# Designing a nanobody against a Kazal-like domain

The target is a Kazal-like domain-containing protein from teleost fish (Teleostei).

Target sequence: LMTELFSLLFLLVIKVNLSREPLCPQMEIAACPMNFAPVCGSDGNTYANECTLCVRSRKIKMEILIAKEESC

Starting nanobody, numbered sequentially along the chain: DVQLVESGGGLVQPGGSLRLSCAYSGSINSIFVMDWYRQAPGKERELVAGILIVGPGYADSTNYADSVKGRFTISRDSAKNTVYLQMNSLKPEDTAVYYCNADAIIRNRVYEYWGQGTQVTVSS

Modelled complex:
Amino acid sequence: LMTELFSLLFLLVIKVNLSREPLCPQMEIAACPMNFAPVCGSDGNTYANECTLCVRSRKIKMEILIAKEESC
Amino acid sequence: DVQLVESGGGLVQPGGSLRLSCAYSGSINSIFVMDWYRQAPGKERELVAGILIVGPGYADSTNYADSVKGRFTISRDSAKNTVYLQMNSLKPEDTAVYYCNADAIIRNRVYEYWGQGTQVTVSS
Repeated sequence: LMTELFSLLFLLVIKVNLSREPLCPQMEIAACPMNFAPVCGSDGNTYANECTLCVRSRKIKMEILIAKEESC
Repeated sequence: DVQLVESGGGLVQPGGSLRLSCAYSGSINSIFVMDWYRQAPGKERELVAGILIVGPGYADSTNYADSVKGRFTISRDSAKNTVYLQMNSLKPEDTAVYYCNADAIIRNRVYEYWGQGTQVTVSS
């Protein structure tokens, strides 16, 4: 039982640690490229590029990590 | 440049339904998110629902405030350049001015746009 709980916790930690912090400015985001380079946010949403994820994260005041370097 | 015009507000009894519309125009292909916010008298403006516009071949992604989950539905009709907020099972606490909001990227700059607001009143 303890071993199974540790294995589940380990898999959950690995899954969470595979997410990365987006490279977001610490200040108001005034510029974004218009490129299509989709990422999957930790919120379960696909963003057209990392910059749009950053704009959204800052606007709604929610930490959104990058779960995948592709669409969800 | 983007312009937003809300419509569909009004007076409704508790338990009733309304559908708000937000018609968007101008640089419409630049929009990457549209939100509905609301502001009740004496309160801070709060996010109600949002729709992320990802791009061709991708479904829009939606999100909701906990207070409206299961009762409100945001949707988009791209042929009509309109975002909708379907509001069901309305309660007196839903009374507010509802605002359409959009974020857009135009020539690599981020812009935010607001509509004029539409009043929703839920009262007996």

All structures here are models, so read every effect on binding as a prediction rather than a measurement.

## CDR2 and CDR3 on the target's helix and loop

What does G50->E do in CDR2? In the starting design, our first reference, G50 only grazes the target's R56. The variant is a poorer predicted binder. E50 forms a salt bridge with R56, but the binder's D35 loses its own bridge to that arginine and N63 loses its hydrogen bond to it. The new acid probably competes with existing partners.

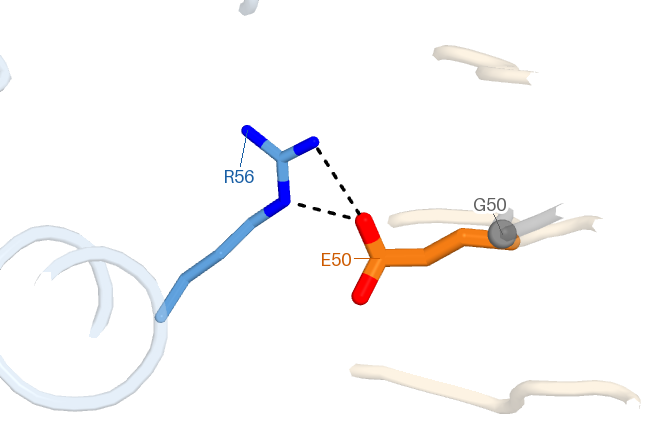
G50->E beside the target's R56, with the old side chain gray, the new one orange and target residues blue. Each close-up shows one of several predicted models, with close polar atoms joined by dashes; the description keeps to bonds found in a majority of the models.

How does the design respond to V110->G? In CDR3, V110 makes a backbone hydrogen bond with the target's A30 and rests against A30, A31, C32 and V55. The mutation is predicted to be very damaging, and the model can no longer place the binder reliably. Glycine removes a hydrophobic side chain and loosens the backbone, either of which could unseat CDR3.

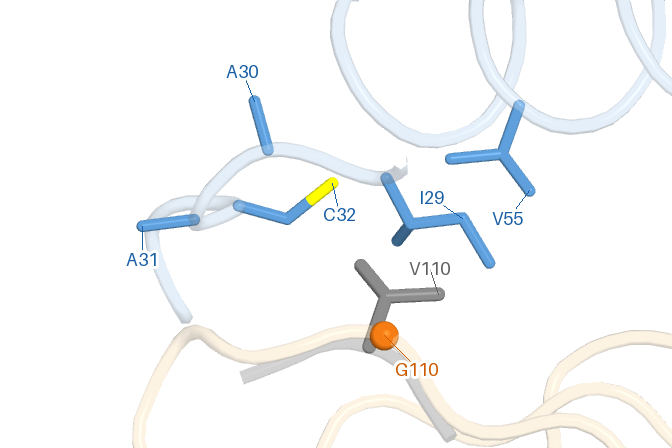
V110->G with target residues I29, A30, A31, C32 and V55.

What about G50->W together with V110->I? The binder's glycine hardly reaches the target's R56, while its valine lies against the A30 to C32 loop. The pair is predicted to be helpful and becomes the reference. W50 packs against the target's R56 and I60, I110 keeps the valine's contacts, and the binder's D103 gains a salt bridge to R56. Filling the space beside the helix is a plausible reason, though either mutation could contribute.

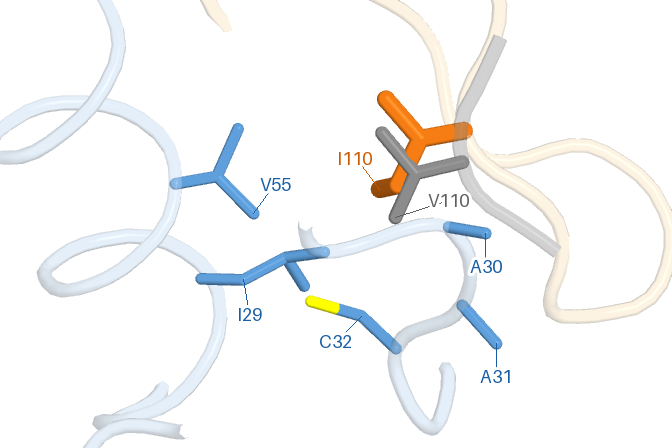
V110->I with target residues I29, A30, A31, C32 and V55.

What happens with W50->G and N108->G? W50 covers the target's R56 and I60, and N108 in CDR3 forms a backbone hydrogen bond with the target's C32. This variant is a poorer predicted binder. G108 preserves that bond, which needs no side chain, but the tryptophan's packing and the binder's D103 bridge to R56 disappear. That makes position 50 the likelier cause.

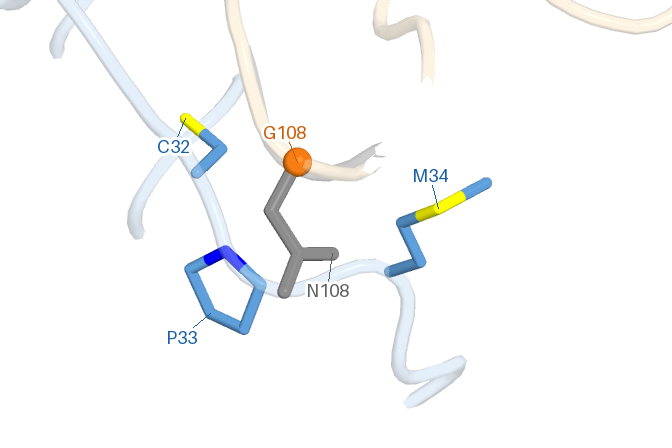
N108->G with target residues C32, P33 and M34.

How do L52->G and N108->T fare? L52 in CDR2 lies on the target's strand at N45 and Y47, while N108 pairs with the target's backbone at C32. The combination is predicted to be harmful. T108 retains its bond and adds packing on the target's M34, but G52 scarcely reaches N45. Uncovering the strand probably costs more than the threonine offers.

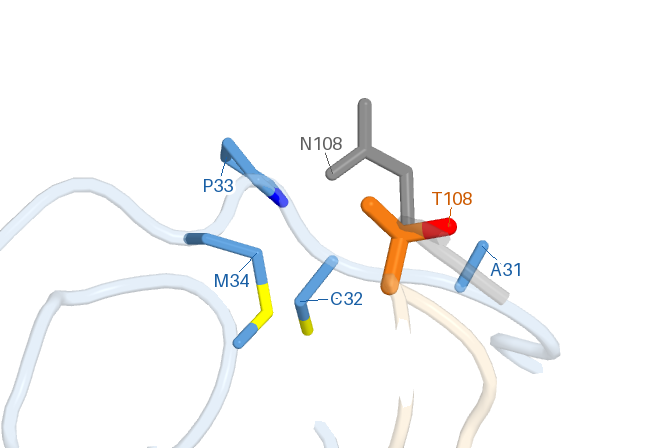
N108->T with target residues A31, C32, P33 and M34.

## CDR1 and CDR2 between the helix and the strand

What does V33->A change? This CDR1 valine sits against the target's R56. The mutation is predicted to be advantageous, and the reference now carries it alongside W50 and I110. A33 still touches R56, the binder's F32 now does too, and W50 shifts from R56 toward the target's M62. A smaller side chain may let its neighbors settle more comfortably around the helix.

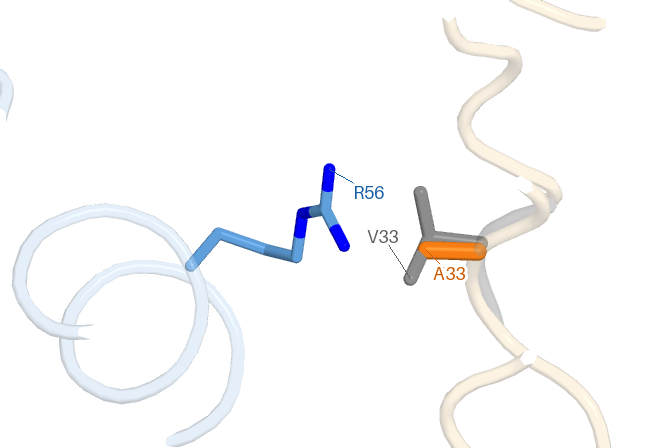
V33->A beside the target's R56.

What is the effect of L52->S with Y58->S? In CDR2, L52 contacts the target's N45, Y47 and R56, and Y58 contacts its F36 and S71. The result is a much poorer predicted binder. S52 keeps only N45, and S58 is almost out of reach of both former partners. Serine seems too small and polar to replace this packing, although the two losses cannot be separated.

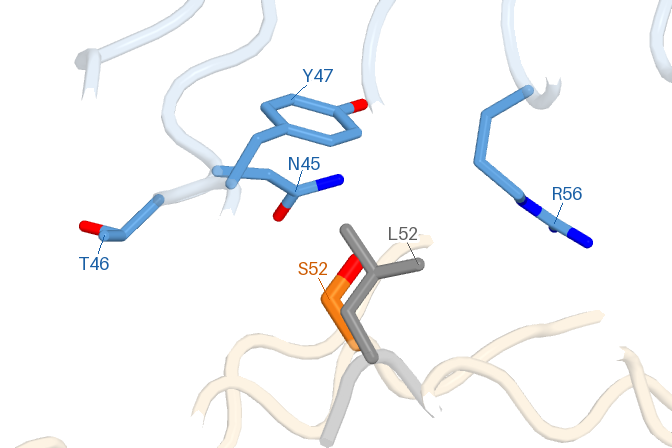
L52->S with target residues N45, T46, Y47 and R56.

Where do F32->L and R109->N lead? F32 in CDR1 leans on the target's T52, V55 and R56, whereas R109 in CDR3 merely brushes A30 and A31. Together they are predicted to be damaging. Both replacements keep the same partners, so the local contacts explain little. The binder's I105 does lose the target's C32 and M34, suggesting a shift in CDR3.

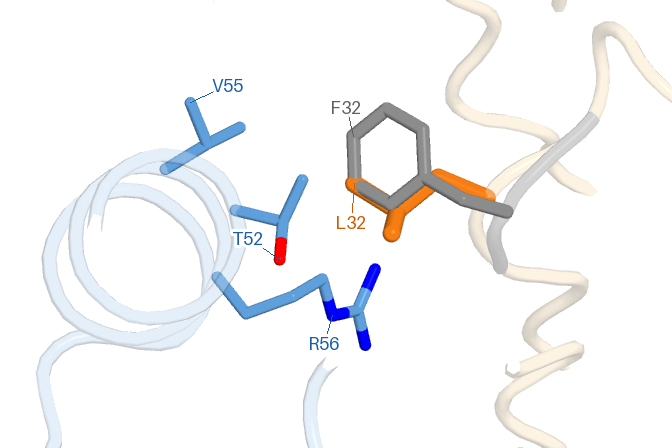
F32->L with target residues T52, V55 and R56.

What comes of combining V54->L, G57->N and N108->G? In CDR2, V54 touches the target's F36 and T46, and G57 has no lasting contact. N108 bonds to the target's C32 backbone and, in this reference, touches M34. The variant is a better predicted binder, so all three mutations carry forward. L54 extends along the target's T46, Y47 and A48, N57 makes no consistent contact, and G108 keeps the backbone bond. Leucine's longer reach may help, but no mutation is isolated here.

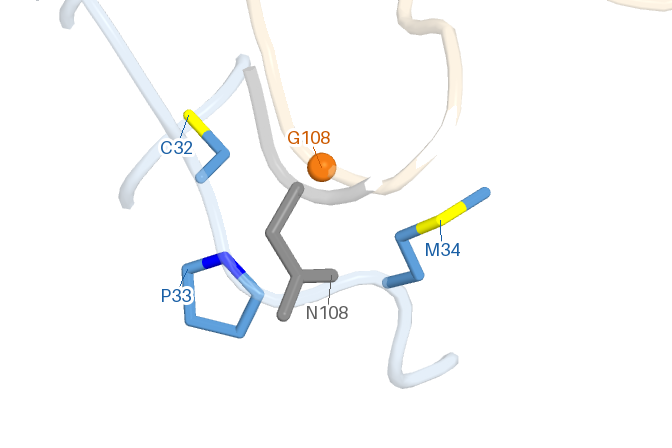
N108->G with target residues C32, P33 and M34.

How about F32->S with L54->M? The binder's F32 now touches just R56 on the target, and L54 spans T46 to A48. This pair is predicted to be strongly harmful. M54 keeps the leucine's partners and adds the target's F36, but S32 has no stable contact, and the binder's A33 also leaves R56. Loss of the aromatic ring is the more likely explanation.

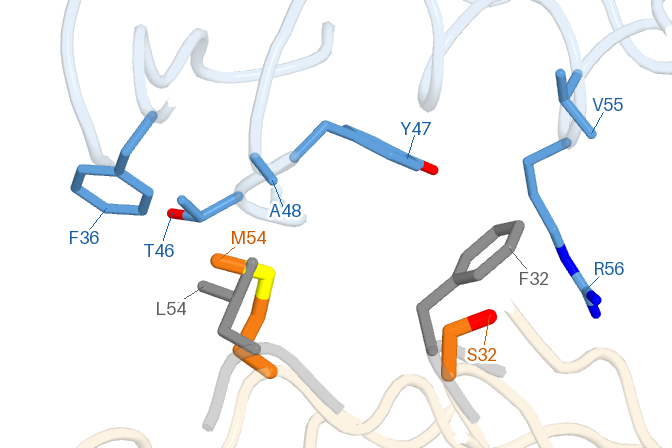
L54->M and F32->S with target residues F36, T46, Y47, A48, V55 and R56.

## The target's K59 and the surrounding hydrophobic patches

What follows from N101->F? This CDR3 asparagine forms a hydrogen bond with the target's K59. The swap is predicted to be tolerated, with no clear gain, so the reference keeps N101. F101 packs against the lysine, while the binder's D35 loses its salt bridge to it and Y37 loses its packing. Contact between the ring and lysine's hydrocarbon chain may roughly offset those losses.

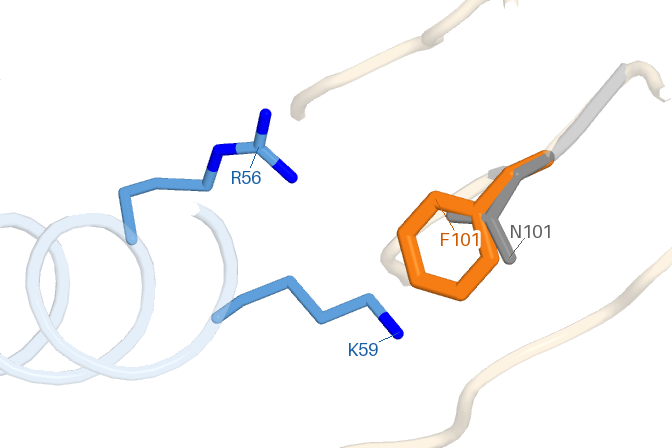
N101->F with target residues R56 and K59.

What if W50->G, L54->V and I110->V are made together? On the target, W50 covers I60 and M62, L54 covers T46 to A48, and I110 covers A30 to C32 and V55. Restoring these starting residues gives a far poorer predicted binder. V110 keeps the same partners, but G50 only skims R56 and V54 holds just T46. The reduced CDR2 packing probably accounts for much of the drop.

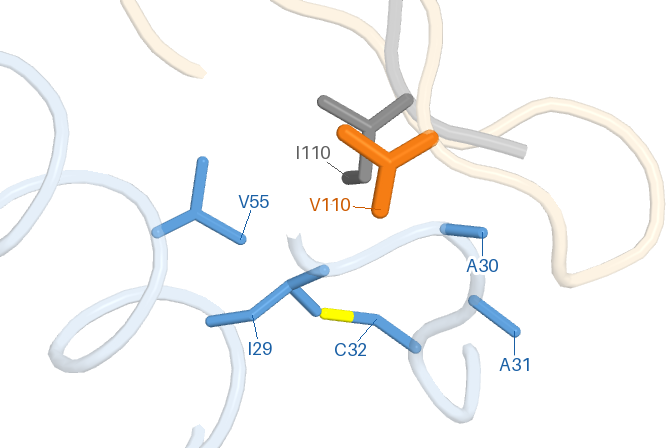
I110->V with target residues I29, A30, A31, C32 and V55.

Does Y58->W make a difference? The CDR2 tyrosine rests on the target's F36. The mutation is predicted to be harmless but brings no clear benefit, and Y58 stays. W58 retains F36 and also reaches the target's S71. Either aromatic ring appears sufficient to cover this patch.

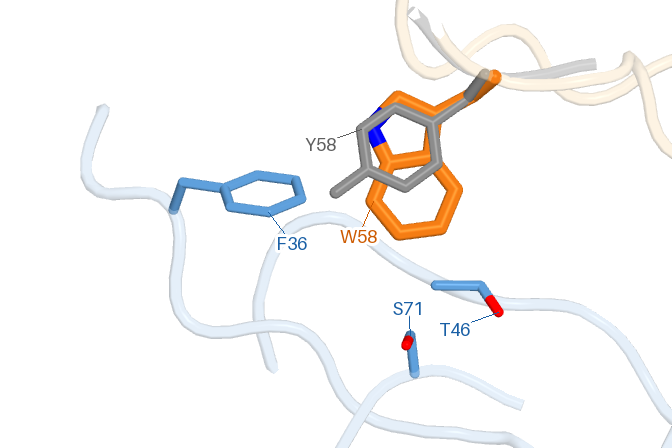
Y58->W with target residues F36, T46 and S71.

## Around the target's R56

How does A33->D play out? The binder's A33 sits directly against the target's R56. This mutation is predicted to be highly damaging. D33 makes a salt bridge with the arginine, but the binder's F32 loses R56, and W50 moves off the target's I60 and M62 and onto R56. As with E50, an extra acid seems to disturb the arrangement around an arginine that already has partners.

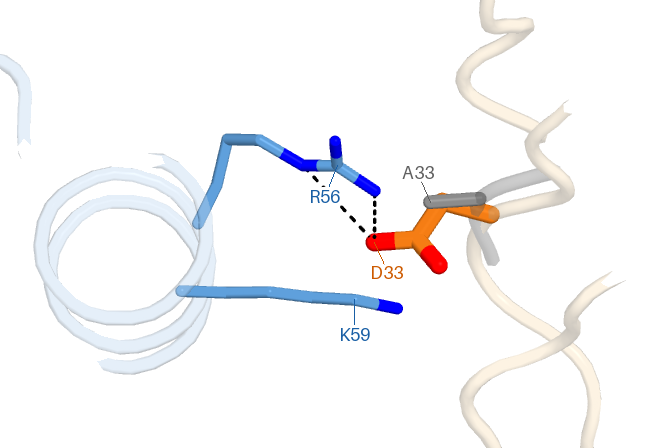
A33->D with target residues R56 and K59.

What do A33->V, W50->Y and R107->F do as a set? A33 touches the target's R56, W50 lies on its I60 and M62, and R107 in CDR3 has only marginal contact with its M34. The variant is a much poorer predicted binder. V33 still touches R56, and F107 remains marginal. Y50 forms hydrogen bonds with the target's D43 and N45 and packs on R56 and I60, but misses M62. The binder's F32 and L52 both lose R56. Valine was already less favorable than alanine at 33, so crowding may contribute, though the other mutations could too.

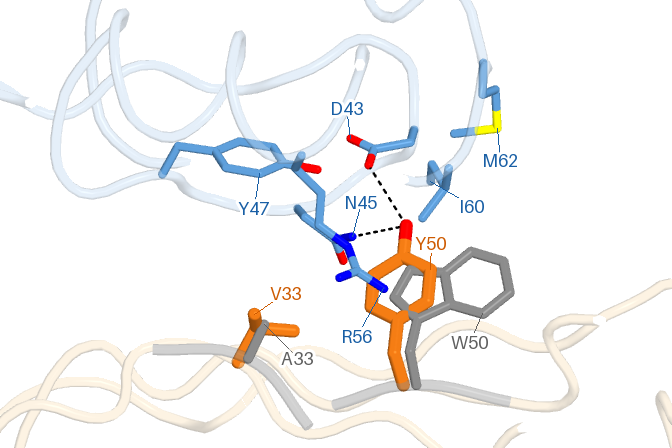
W50->Y and A33->V with target residues D43, N45, Y47, R56, I60 and M62.

What does L52->Y bring? The binder's leucine spans the target's N45, Y47 and R56. The change is predicted to be harmless, leaving the design about level, and the reference keeps L52. Y52 touches the same residues and adds hydrogen bonds to Y47 and R56. Enough bulk seems to be the main need here, since new hydrogen bonds may only replace those made with water.

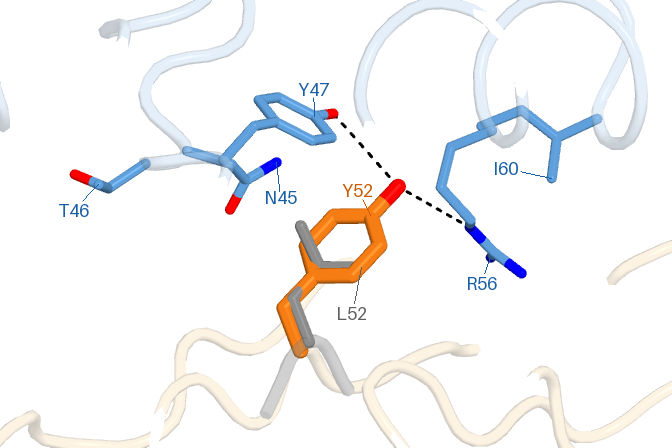
L52->Y with target residues N45, T46, Y47, R56 and I60.

What is the result of D103->Y? This CDR3 aspartate forms salt bridges with the target's R56 and K59. Replacing it is predicted to be very harmful. Y103 packs against the target's V55 and K59, but its neutral side chain makes neither bridge. The binder's D35 also loses its bridge to K59, and N101 its hydrogen bond. D103 probably organizes this whole polar network.

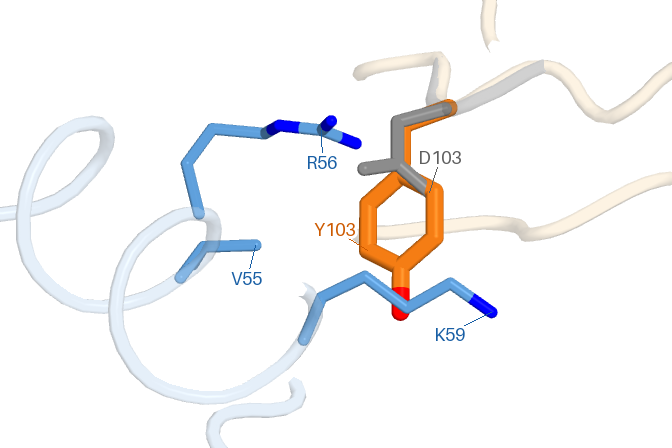
D103->Y with target residues V55, R56 and K59.

And what about F32->E? The CDR1 phenylalanine lies against the target's R56. This variant is a far poorer predicted binder. E32 makes no salt bridge with the arginine and only grazes the target's T52. As in the S32 variant, the binder's A33, Y37 and I105 lose contacts, which suggests that the ring helps seat the wider interface.

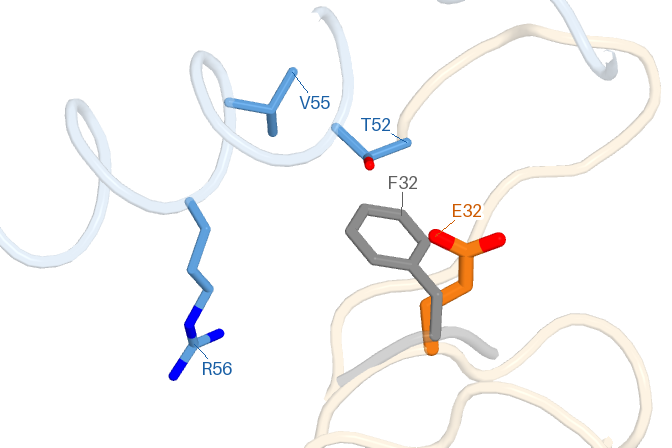
F32->E with target residues T52, V55 and R56.

## What this target wants

The best design carries V33->A, G50->W, V54->L, G57->N, N108->G and V110->I. It is a far better predicted binder than the start, with a confidently modeled interface.

Final nanobody: DVQLVESGGGLVQPGGSLRLSCAYSGSINSIFAMDWYRQAPGKERELVAWILILGPNYADSTNYADSVKGRFTISRDSAKNTVYLQMNSLKPEDTAVYYCNADAIIRGRIYEYWGQGTQVTVSS

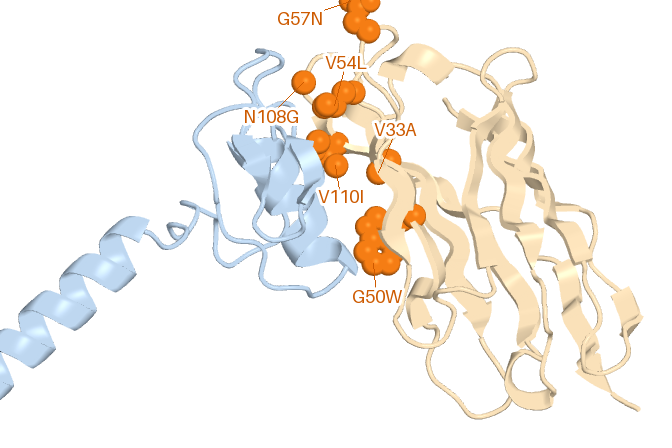
The final complex, with the target pale blue, the binder pale orange and side chains that differ from the start shown as orange spheres.

At the target's R56 and K59, the predictions favor a compact set of acids: binder D35 and D103 bridge both residues, and E112 bridges K59. Next to R56, they favor an aromatic ring at binder position 32 and a small, uncharged alanine at 33. Position 101 accepts asparagine or phenylalanine.

Around these charges, the models prefer hydrophobic packing. The binder's W50 covers the target's I60 and M62, leucine or tyrosine at 52 and leucine at 54 cover the strand around Y47, and tyrosine or tryptophan at 58 covers F36. In CDR3, positions 108 and 110 bond to the target's backbone at C32 and A30. Glycine can supply that bond at 108, whereas 110 calls for a branched hydrophobic side chain.

The predictions argue against adding acids at binder positions 32, 33 or 50, replacing D103 with tyrosine, or cutting the main packing residues down to glycine or serine. In these models, a new salt bridge or hydrogen bond offers little when it displaces contacts already in place.